The target was the endodeoxyribonuclease RusA.

Target sequence: MSVIDITLKGRPITKKNHGRITKNGDKRGYISSETYMNYEDACLWQLAGKKLHISGIVVVECKYYLPNKRSWPDLIGLLQATSDILAKAKVIDDDKWICSYGESCIAGIDKDNPRAEIRIMDRRNAVLEQLLK

Starting minibinder sequence: QSEEERVEEELKRAAKKFDLDVESLIYQFNKQLSKSPKRKKQILKSFAKFVRELSEEQEEELRKKQ

Predicted starting complex, target first:
């Protein structure tokens, strides 16, 4: 029944802030906890104003656009961050109800508009519901 | 007057055009401040940037309708 389309502006970031420093003390590629918390804050503000909610079992499909190739995040880390944010914002009931991430991917590089494009789809009247009956 | 007050006024103007829930936005902003008092300056700076970008989107939408 329901489909929600969301764009979360900002560089998609994971919670990877405790990686090892290289032998030469090089910190390239590390994301601080402060940097992630700023990203999470901005995402929660973008969601709070919209009063979006979809209940039950959902598919959450995420397309990530990064600003450059630096500090390249892993897709699973991005999906975990987005799932936590959606649950904290009460857009979904709980991330345990995400049954599929569909064709989620790191979709490209967009220096001027890094973002996550998110489609959330109600699965109650979909293929999964049919299979369970 | 205060930076917080100016940001709040700008938010109200932008939110009106986009039918956004201003009270929910303010609530979330204050919730984040209370959870992370050491990050107050950073949270205010990030929130002001968010509001400014929202206002820029509003101005762009108005130009496209003309």

All structures and binding effects here were computed, not measured, and may be mistaken.

The first trial made two replacements in the binder, R to K at position 39 and E to D at position 57. The predicted effect was negative. From a loop, R39 had rested against the target's M37, hydrogen-bonded to N38 and formed a salt bridge with D41, while E57, on the third helix, had paired with the target's K9. The variant could not be placed reliably. Both replacements kept the charge but shortened the reach, and either could have been responsible.

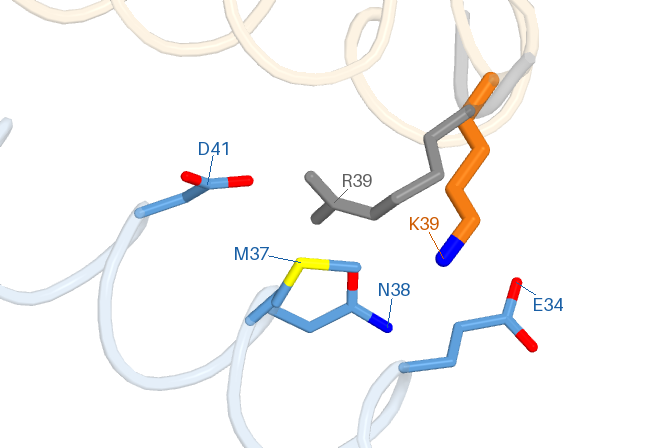
R to K at position 39, overlaid on the earlier pose near target E34, M37, N38 and D41, with the old side chain gray, the new one orange and target residues blue. Throughout, dashed lines are the polar contacts of just the one model drawn; only those that persist from model to model count as bonds in the text.

Trial 2 changed E to L at position 57, also with a negative predicted effect. Leucine has no charge with which to continue the salt bridge to the target's K9. The binding mode became uncertain, so the new side chain's contacts were unknown.

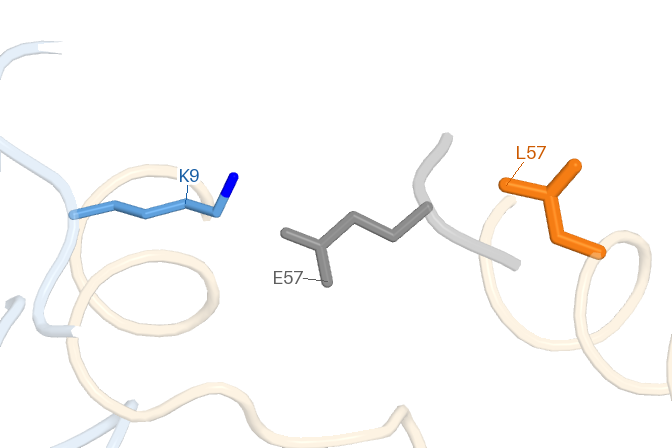
E to L at position 57, overlaid on the earlier pose beside target K9.

For E to K at position 57, in trial 3, the prediction was again negative. A positive side chain replaced the acidic partner of the target's K9, and no dependable arrangement emerged. Repulsion between the lysines was a plausible contributor. The starting design remained the incumbent, the best design so far.

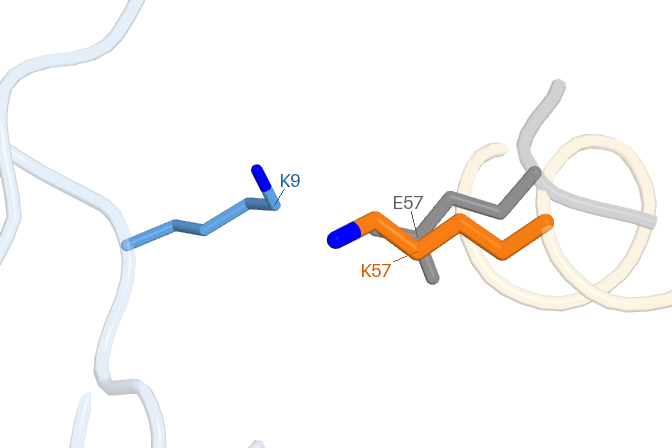
E to K at position 57, with target K9.

Trial 4 replaced Q with M at position 28, on the second helix, and the predicted effect was strongly positive. Q28 had lain against the target's L44, W45 and A48; M28 kept L44 and W45, nonpolar neighbors that suit methionine. The whole binder also shifted. Its D19 gained a salt bridge to the target's K51, and its S24 a hydrogen bond to the backbone of G49, while binder Q32 let go of target D41 and binder L25 of target W45. The benefit may have come from this repositioning as much as from local packing. The variant became the incumbent.

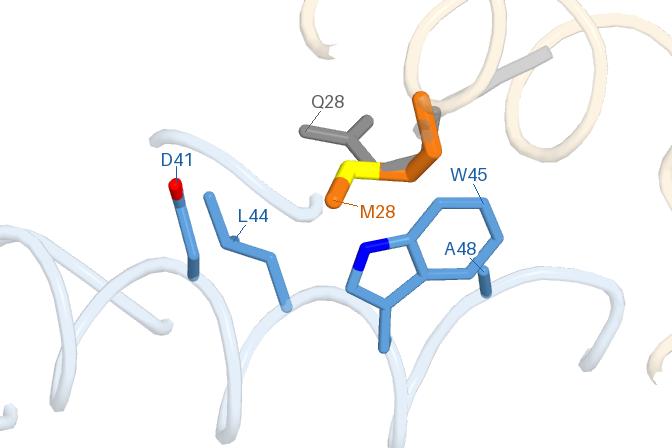
Q to M at position 28, with target D41, L44, W45 and A48.

In trial 5, Q to R at position 32 came together with K to E at position 35, for a positive predicted effect. Q32 had by then only grazed the target's W45, whereas R32 lay along E40 and L44 and formed salt bridges with E40 and D41, despite the like charge of K88 nearby. Binder K35 had paired with target D41, but E35 found no stable partner. As the pose shifted, binder L11 and L25 settled against target W45, and the binder's D19 and K31 lost their salt bridges. Arginine suited the acidic patch, though this trial could not divide the credit. Both replacements were carried forward.

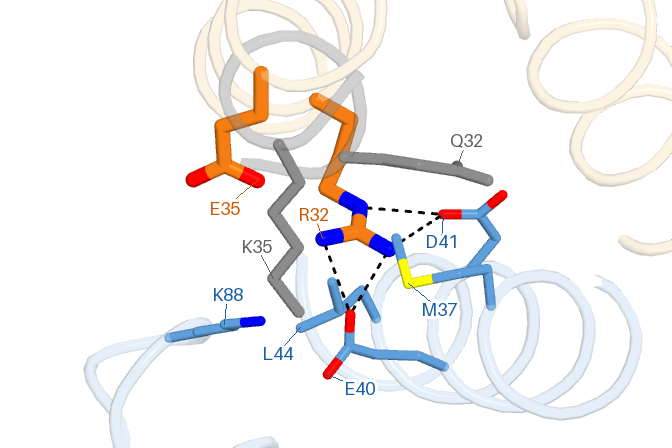
Q to R at position 32 and K to E at position 35, with the old binder overlaid on the new pose near target M37, E40, D41, L44 and K88.

Changing D to Y at position 21, in trial 6, had a negative predicted effect. This loop aspartate had made a backbone-to-backbone hydrogen bond with the target's G49, nestled against G49 and K51, and formed a salt bridge with K51. Tyrosine retained only the packing on G49, and binder L11, L20 and Y27 also lost contacts. The bulky ring may have displaced the loop, a cost that new packing by binder R32 and Q42 did not offset.

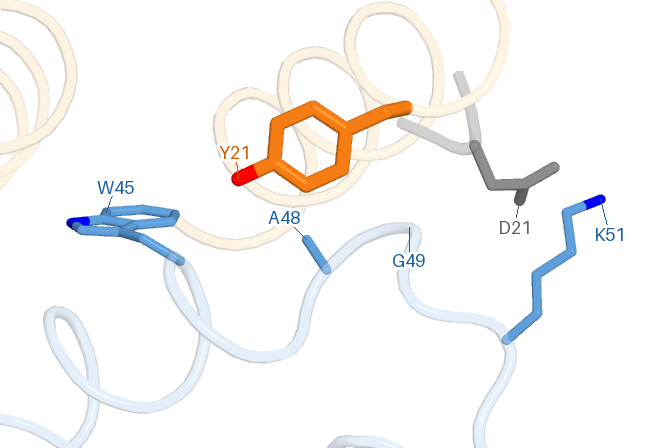
D to Y at position 21, with target W45, A48, G49 and K51.

Trial 7 tested F to M at position 50, and the prediction was strongly negative. From the third helix, F50 had pressed against the target's W45 and Q46. With methionine, the complex had no reliable pose. Both side chains are hydrophobic, so the flat, rigid ring was probably what mattered beside the tryptophan.

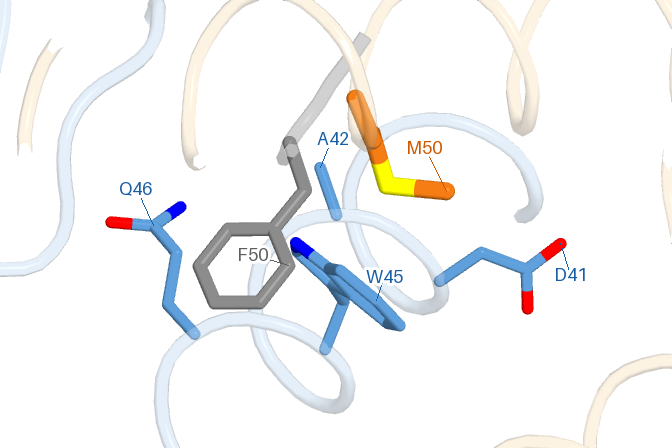
F to M at position 50, with target D41, A42, W45 and Q46.

A large negative effect was also predicted for trial 8, F to I at position 47. F47 had met the same target W45 from one helical turn away, and the variant could not be positioned with confidence. Isoleucine is shorter and branches close to the backbone, so it may have failed to fill the space the ring left.

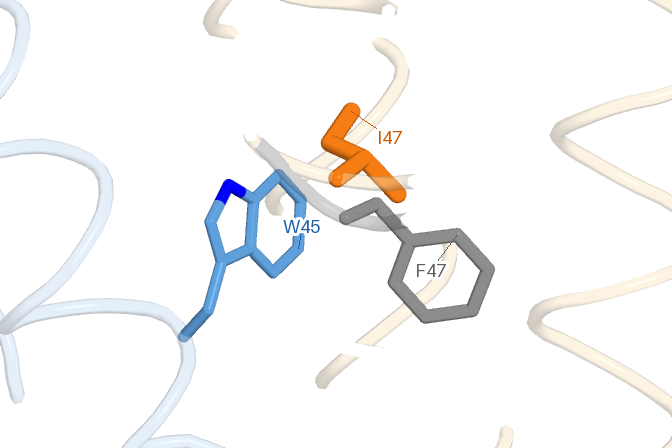
F to I at position 47, with target W45.

Trial 9 exchanged K for M at position 31, on the second helix, with a positive predicted effect. K31 had no lasting contact with the target, and M31 only brushed the target's L44 and K88. However, binder E35 now formed a salt bridge with K88. Removing a positive charge near that lysine may have favored the pairing, while keeping a long side chain compatible with L44. This design took over as the incumbent.

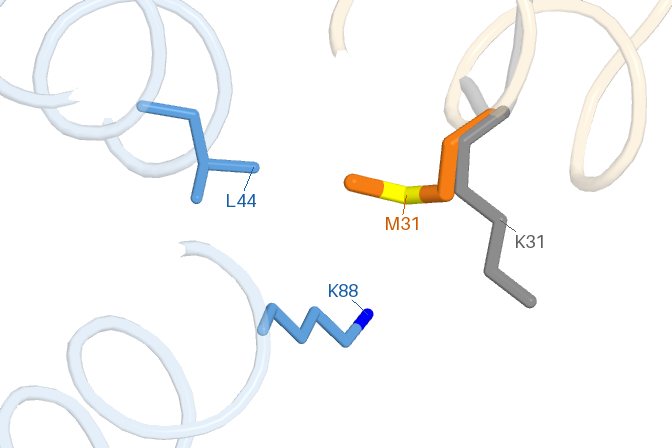
K to M at position 31, with target L44 and K88.

Trial 10 tried D to Y at position 21 on the new incumbent, and this time the predicted effect was strongly negative. Here D21 had made its backbone hydrogen bond to the target's G49 and leaned on K51 without a salt bridge. The tyrosine variant had no dependable placement, suggesting that aspartate offered a good fit to the loop beyond its charge.

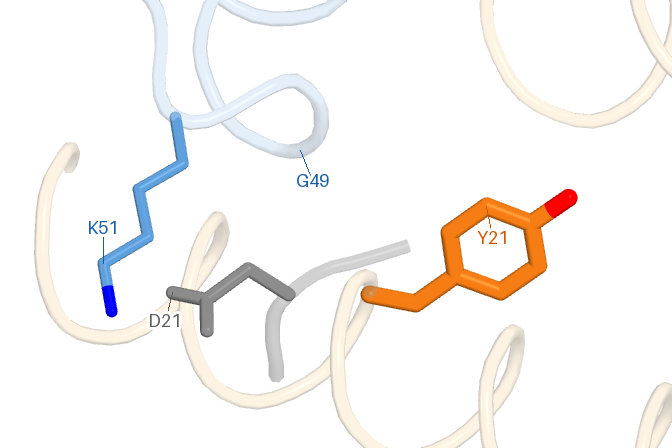
D to Y at position 21, overlaid on the earlier pose near target G49 and K51.

Shortening Q to N at position 42, in trial 11, gave a sharply negative prediction. Q42, on the third helix, had only lightly touched the target's E34, N38 and D41, yet the binding mode became uncertain with asparagine. Such faint contacts did not explain so large an effect, although asparagine is generally less suited to a helix.

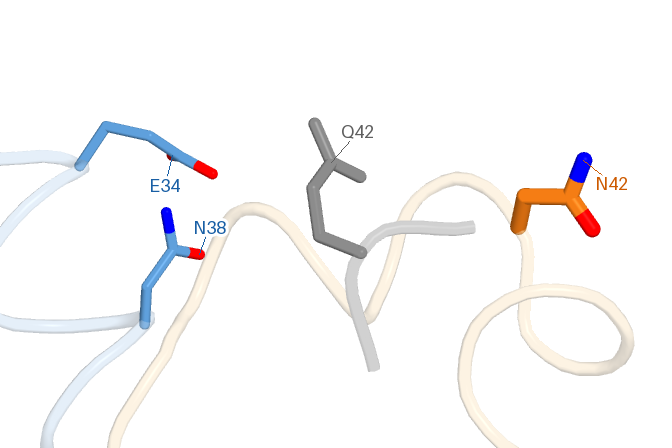
Q to N at position 42, overlaid on the earlier pose near target E34 and N38.

In trial 12, F to W at position 47 had a strongly negative predicted effect. The ring that had packed against the target's W45 was enlarged, and no reliable complex resulted. Together with the isoleucine result, this suggested a space fitted to phenylalanine, where being hydrophobic or even aromatic was not enough.

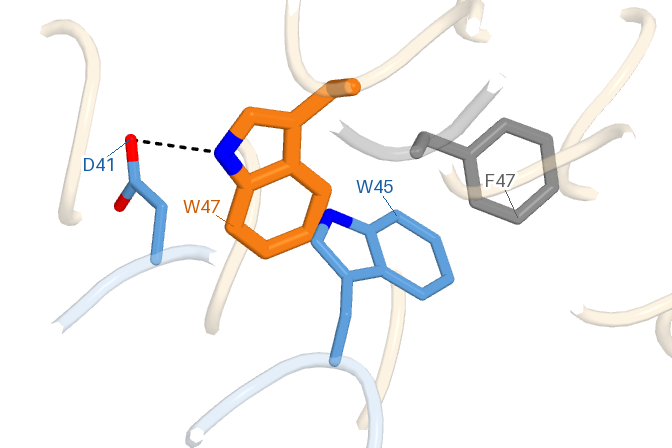
F to W at position 47, with target D41 and W45.

The predicted effect of trial 13, D to I at position 21, was likewise strongly negative. D21 had sat against the target's K51 and bonded to the backbone of G49; where I21 would sit could not be established. Like tyrosine, isoleucine put a bulkier, less polar group into a loop that seemed to prefer a compact polar one.

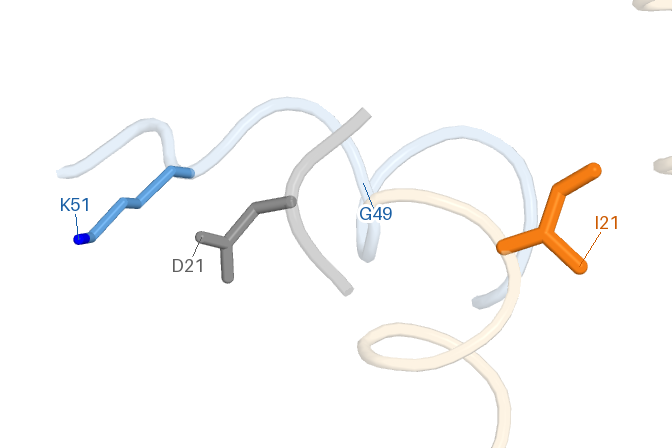
D to I at position 21, overlaid on the earlier pose near target G49 and K51.

Trial 14 changed M back to Q at position 28, and the predicted effect was neutral. Glutamine covered the same target residues, L44, W45 and A48, although binder L25 lost its contact with target G49, and binder F29 and I43 theirs with W45. Methionine's earlier advantage thus appeared to depend on context: with the later replacements present, either side chain served. The incumbent kept M28.

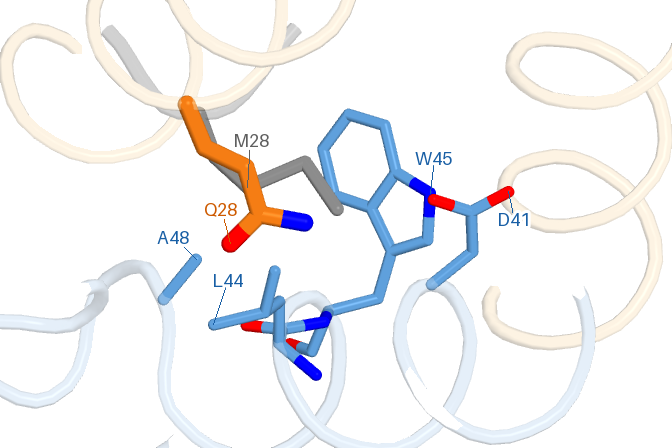
M to Q at position 28, with target D41, L44, W45 and A48.

Replacing Y with R at position 27, in trial 15, made essentially no predicted difference. Both side chains reached from the second helix to lie against the target's K90, while binder I43 slipped off target W45. Since even a like charge was tolerated, the contact probably relied on general packing along the lysine. Y27 stayed.

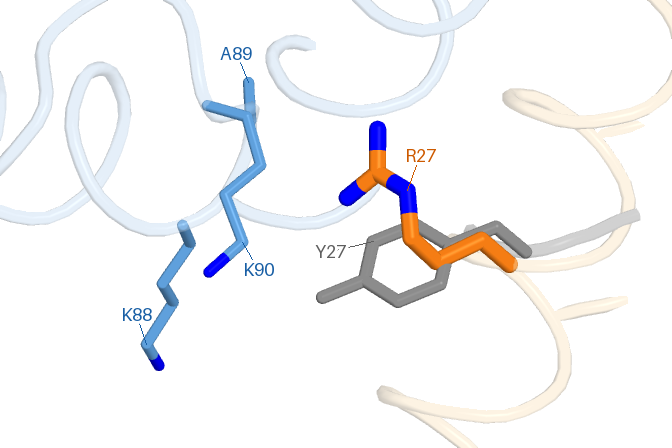
Y to R at position 27, with target K88, A89 and K90.

Trial 16 changed R to G at position 32, and the predicted effect was heavily negative. Glycine gave up the salt bridges to the target's E40 and D41 and the packing on E40 and L44. Other contacts went too: binder E35 with target K88, binder R39 with target E34, and binder F29 with target W45. The arginine appeared to steady a wider network, though glycine may also have loosened the helix.

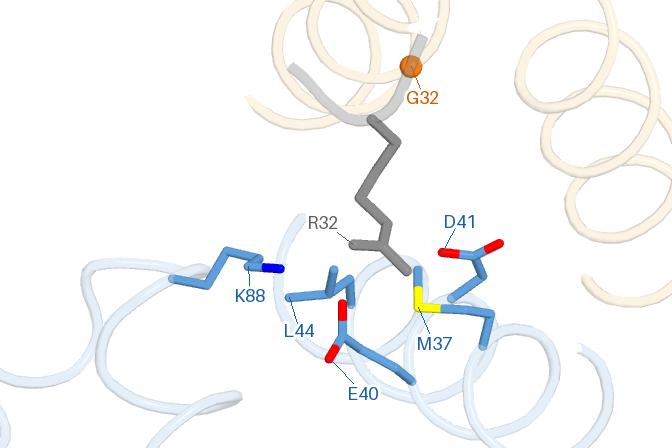
R to G at position 32, with target M37, E40, D41, L44 and K88.

For trial 17, S to G at position 24, the prediction was positive. S24, on the second helix, had packed against the target's A48 and hydrogen-bonded to its backbone, whereas G24 scarcely reached it. Binder Y27 gained a hydrogen bond to the backbone of target K88, while binder F29 and I43 lost contact with target W45. Removing the side chain may have let the helix settle differently, but the contacts did not fully account for the gain. The variant became the incumbent.

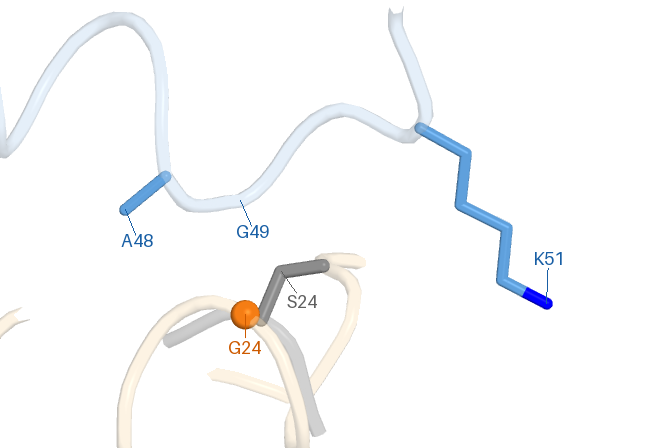
S to G at position 24, with target A48, G49 and K51.

Trial 18 replaced E with S at position 57, with no appreciable predicted effect. The salt bridge to the target's K9 dwindled to a faint touch, so it was dispensable in this design. The earlier losses with leucine and lysine may have reflected those particular side chains, or a starting design less tolerant of change. E57 was retained.

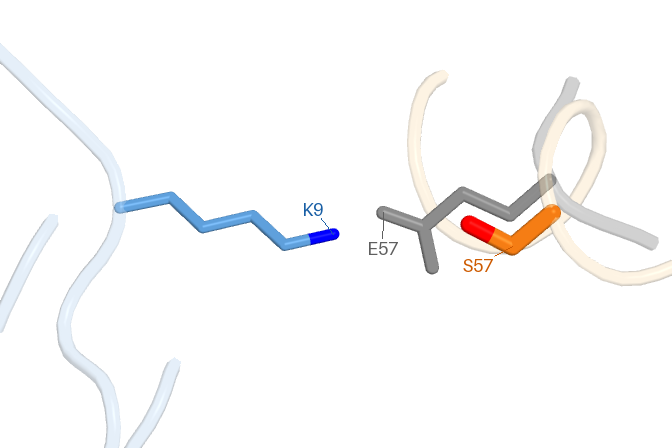
E to S at position 57, with target K9.

Trial 19 combined L to M at position 25 with R to N at position 32, and the predicted effect was strongly negative. On the second helix, M25 kept leucine's contacts with the target's W45 and A48 but missed G49. N32 held none of arginine's contacts with the target's E40, D41 and L44. Binder E35 also parted from target K88, and binder R39 from target E34 and N38. The resemblance to trial 16 pointed toward the missing arginine, but the methionine's share could not be separated.

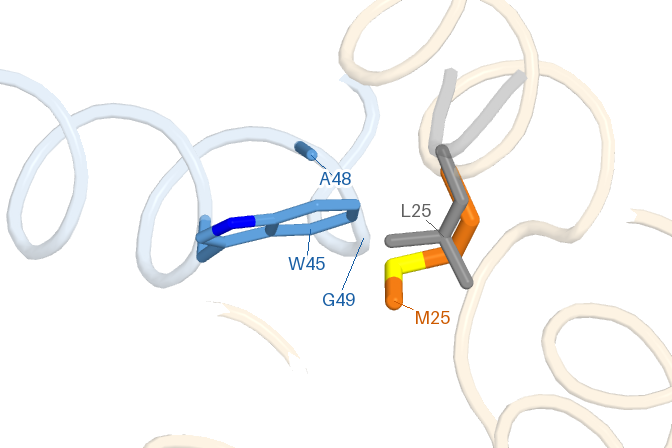
L to M at position 25, with target W45, A48 and G49.

The best design overall was that of trial 17, predicted to bind far better than the start and with a confidently modelled interface. It carried S to G at position 24, Q to M at position 28, K to M at position 31, Q to R at position 32 and K to E at position 35.

Final sequence: QSEEERVEEELKRAAKKFDLDVEGLIYMFNMRLSESPKRKKQILKSFAKFVRELSEEQEEELRKKQ

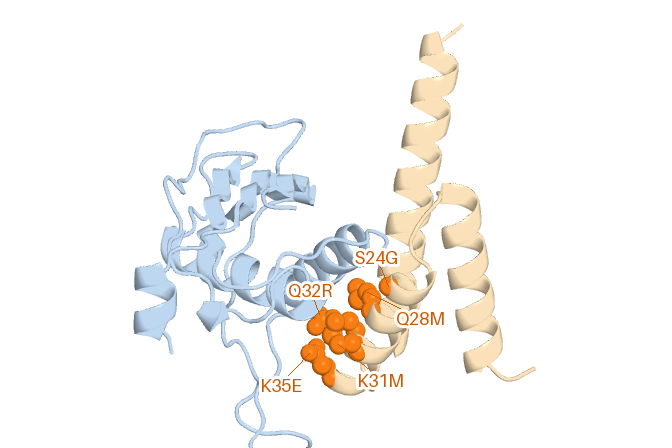
The whole final complex, with the target pale blue, the binder pale orange and the side chains that differ from the start as orange spheres.

For this target, the predictions favored a largely hydrophobic cradle around its W45, built from binder L11, L25, M28, F47 and F50, with a hydrogen bond from S46. Phenylalanine was preferred at positions 47 and 50, while position 28 eventually accepted either methionine or glutamine. Beside this core, they favored arginine at binder position 32 to reach the target's E40 and D41, with binder R39 engaging target E34, N38 and D41. Near the target's K88, the preferred arrangement was an uncharged methionine at position 31, with E35 as the lysine's partner. Toward the target's A48, G49 and K51, it was aspartate at position 21 and glycine at 24.

Binder positions 27 and 57 allowed some freedom, accepting arginine and serine respectively. The predictions argued against bulky residues at position 21, swapping out either phenylalanine, short side chains at 32, asparagine at 42 and, at least in the starting design, leucine or lysine at 57.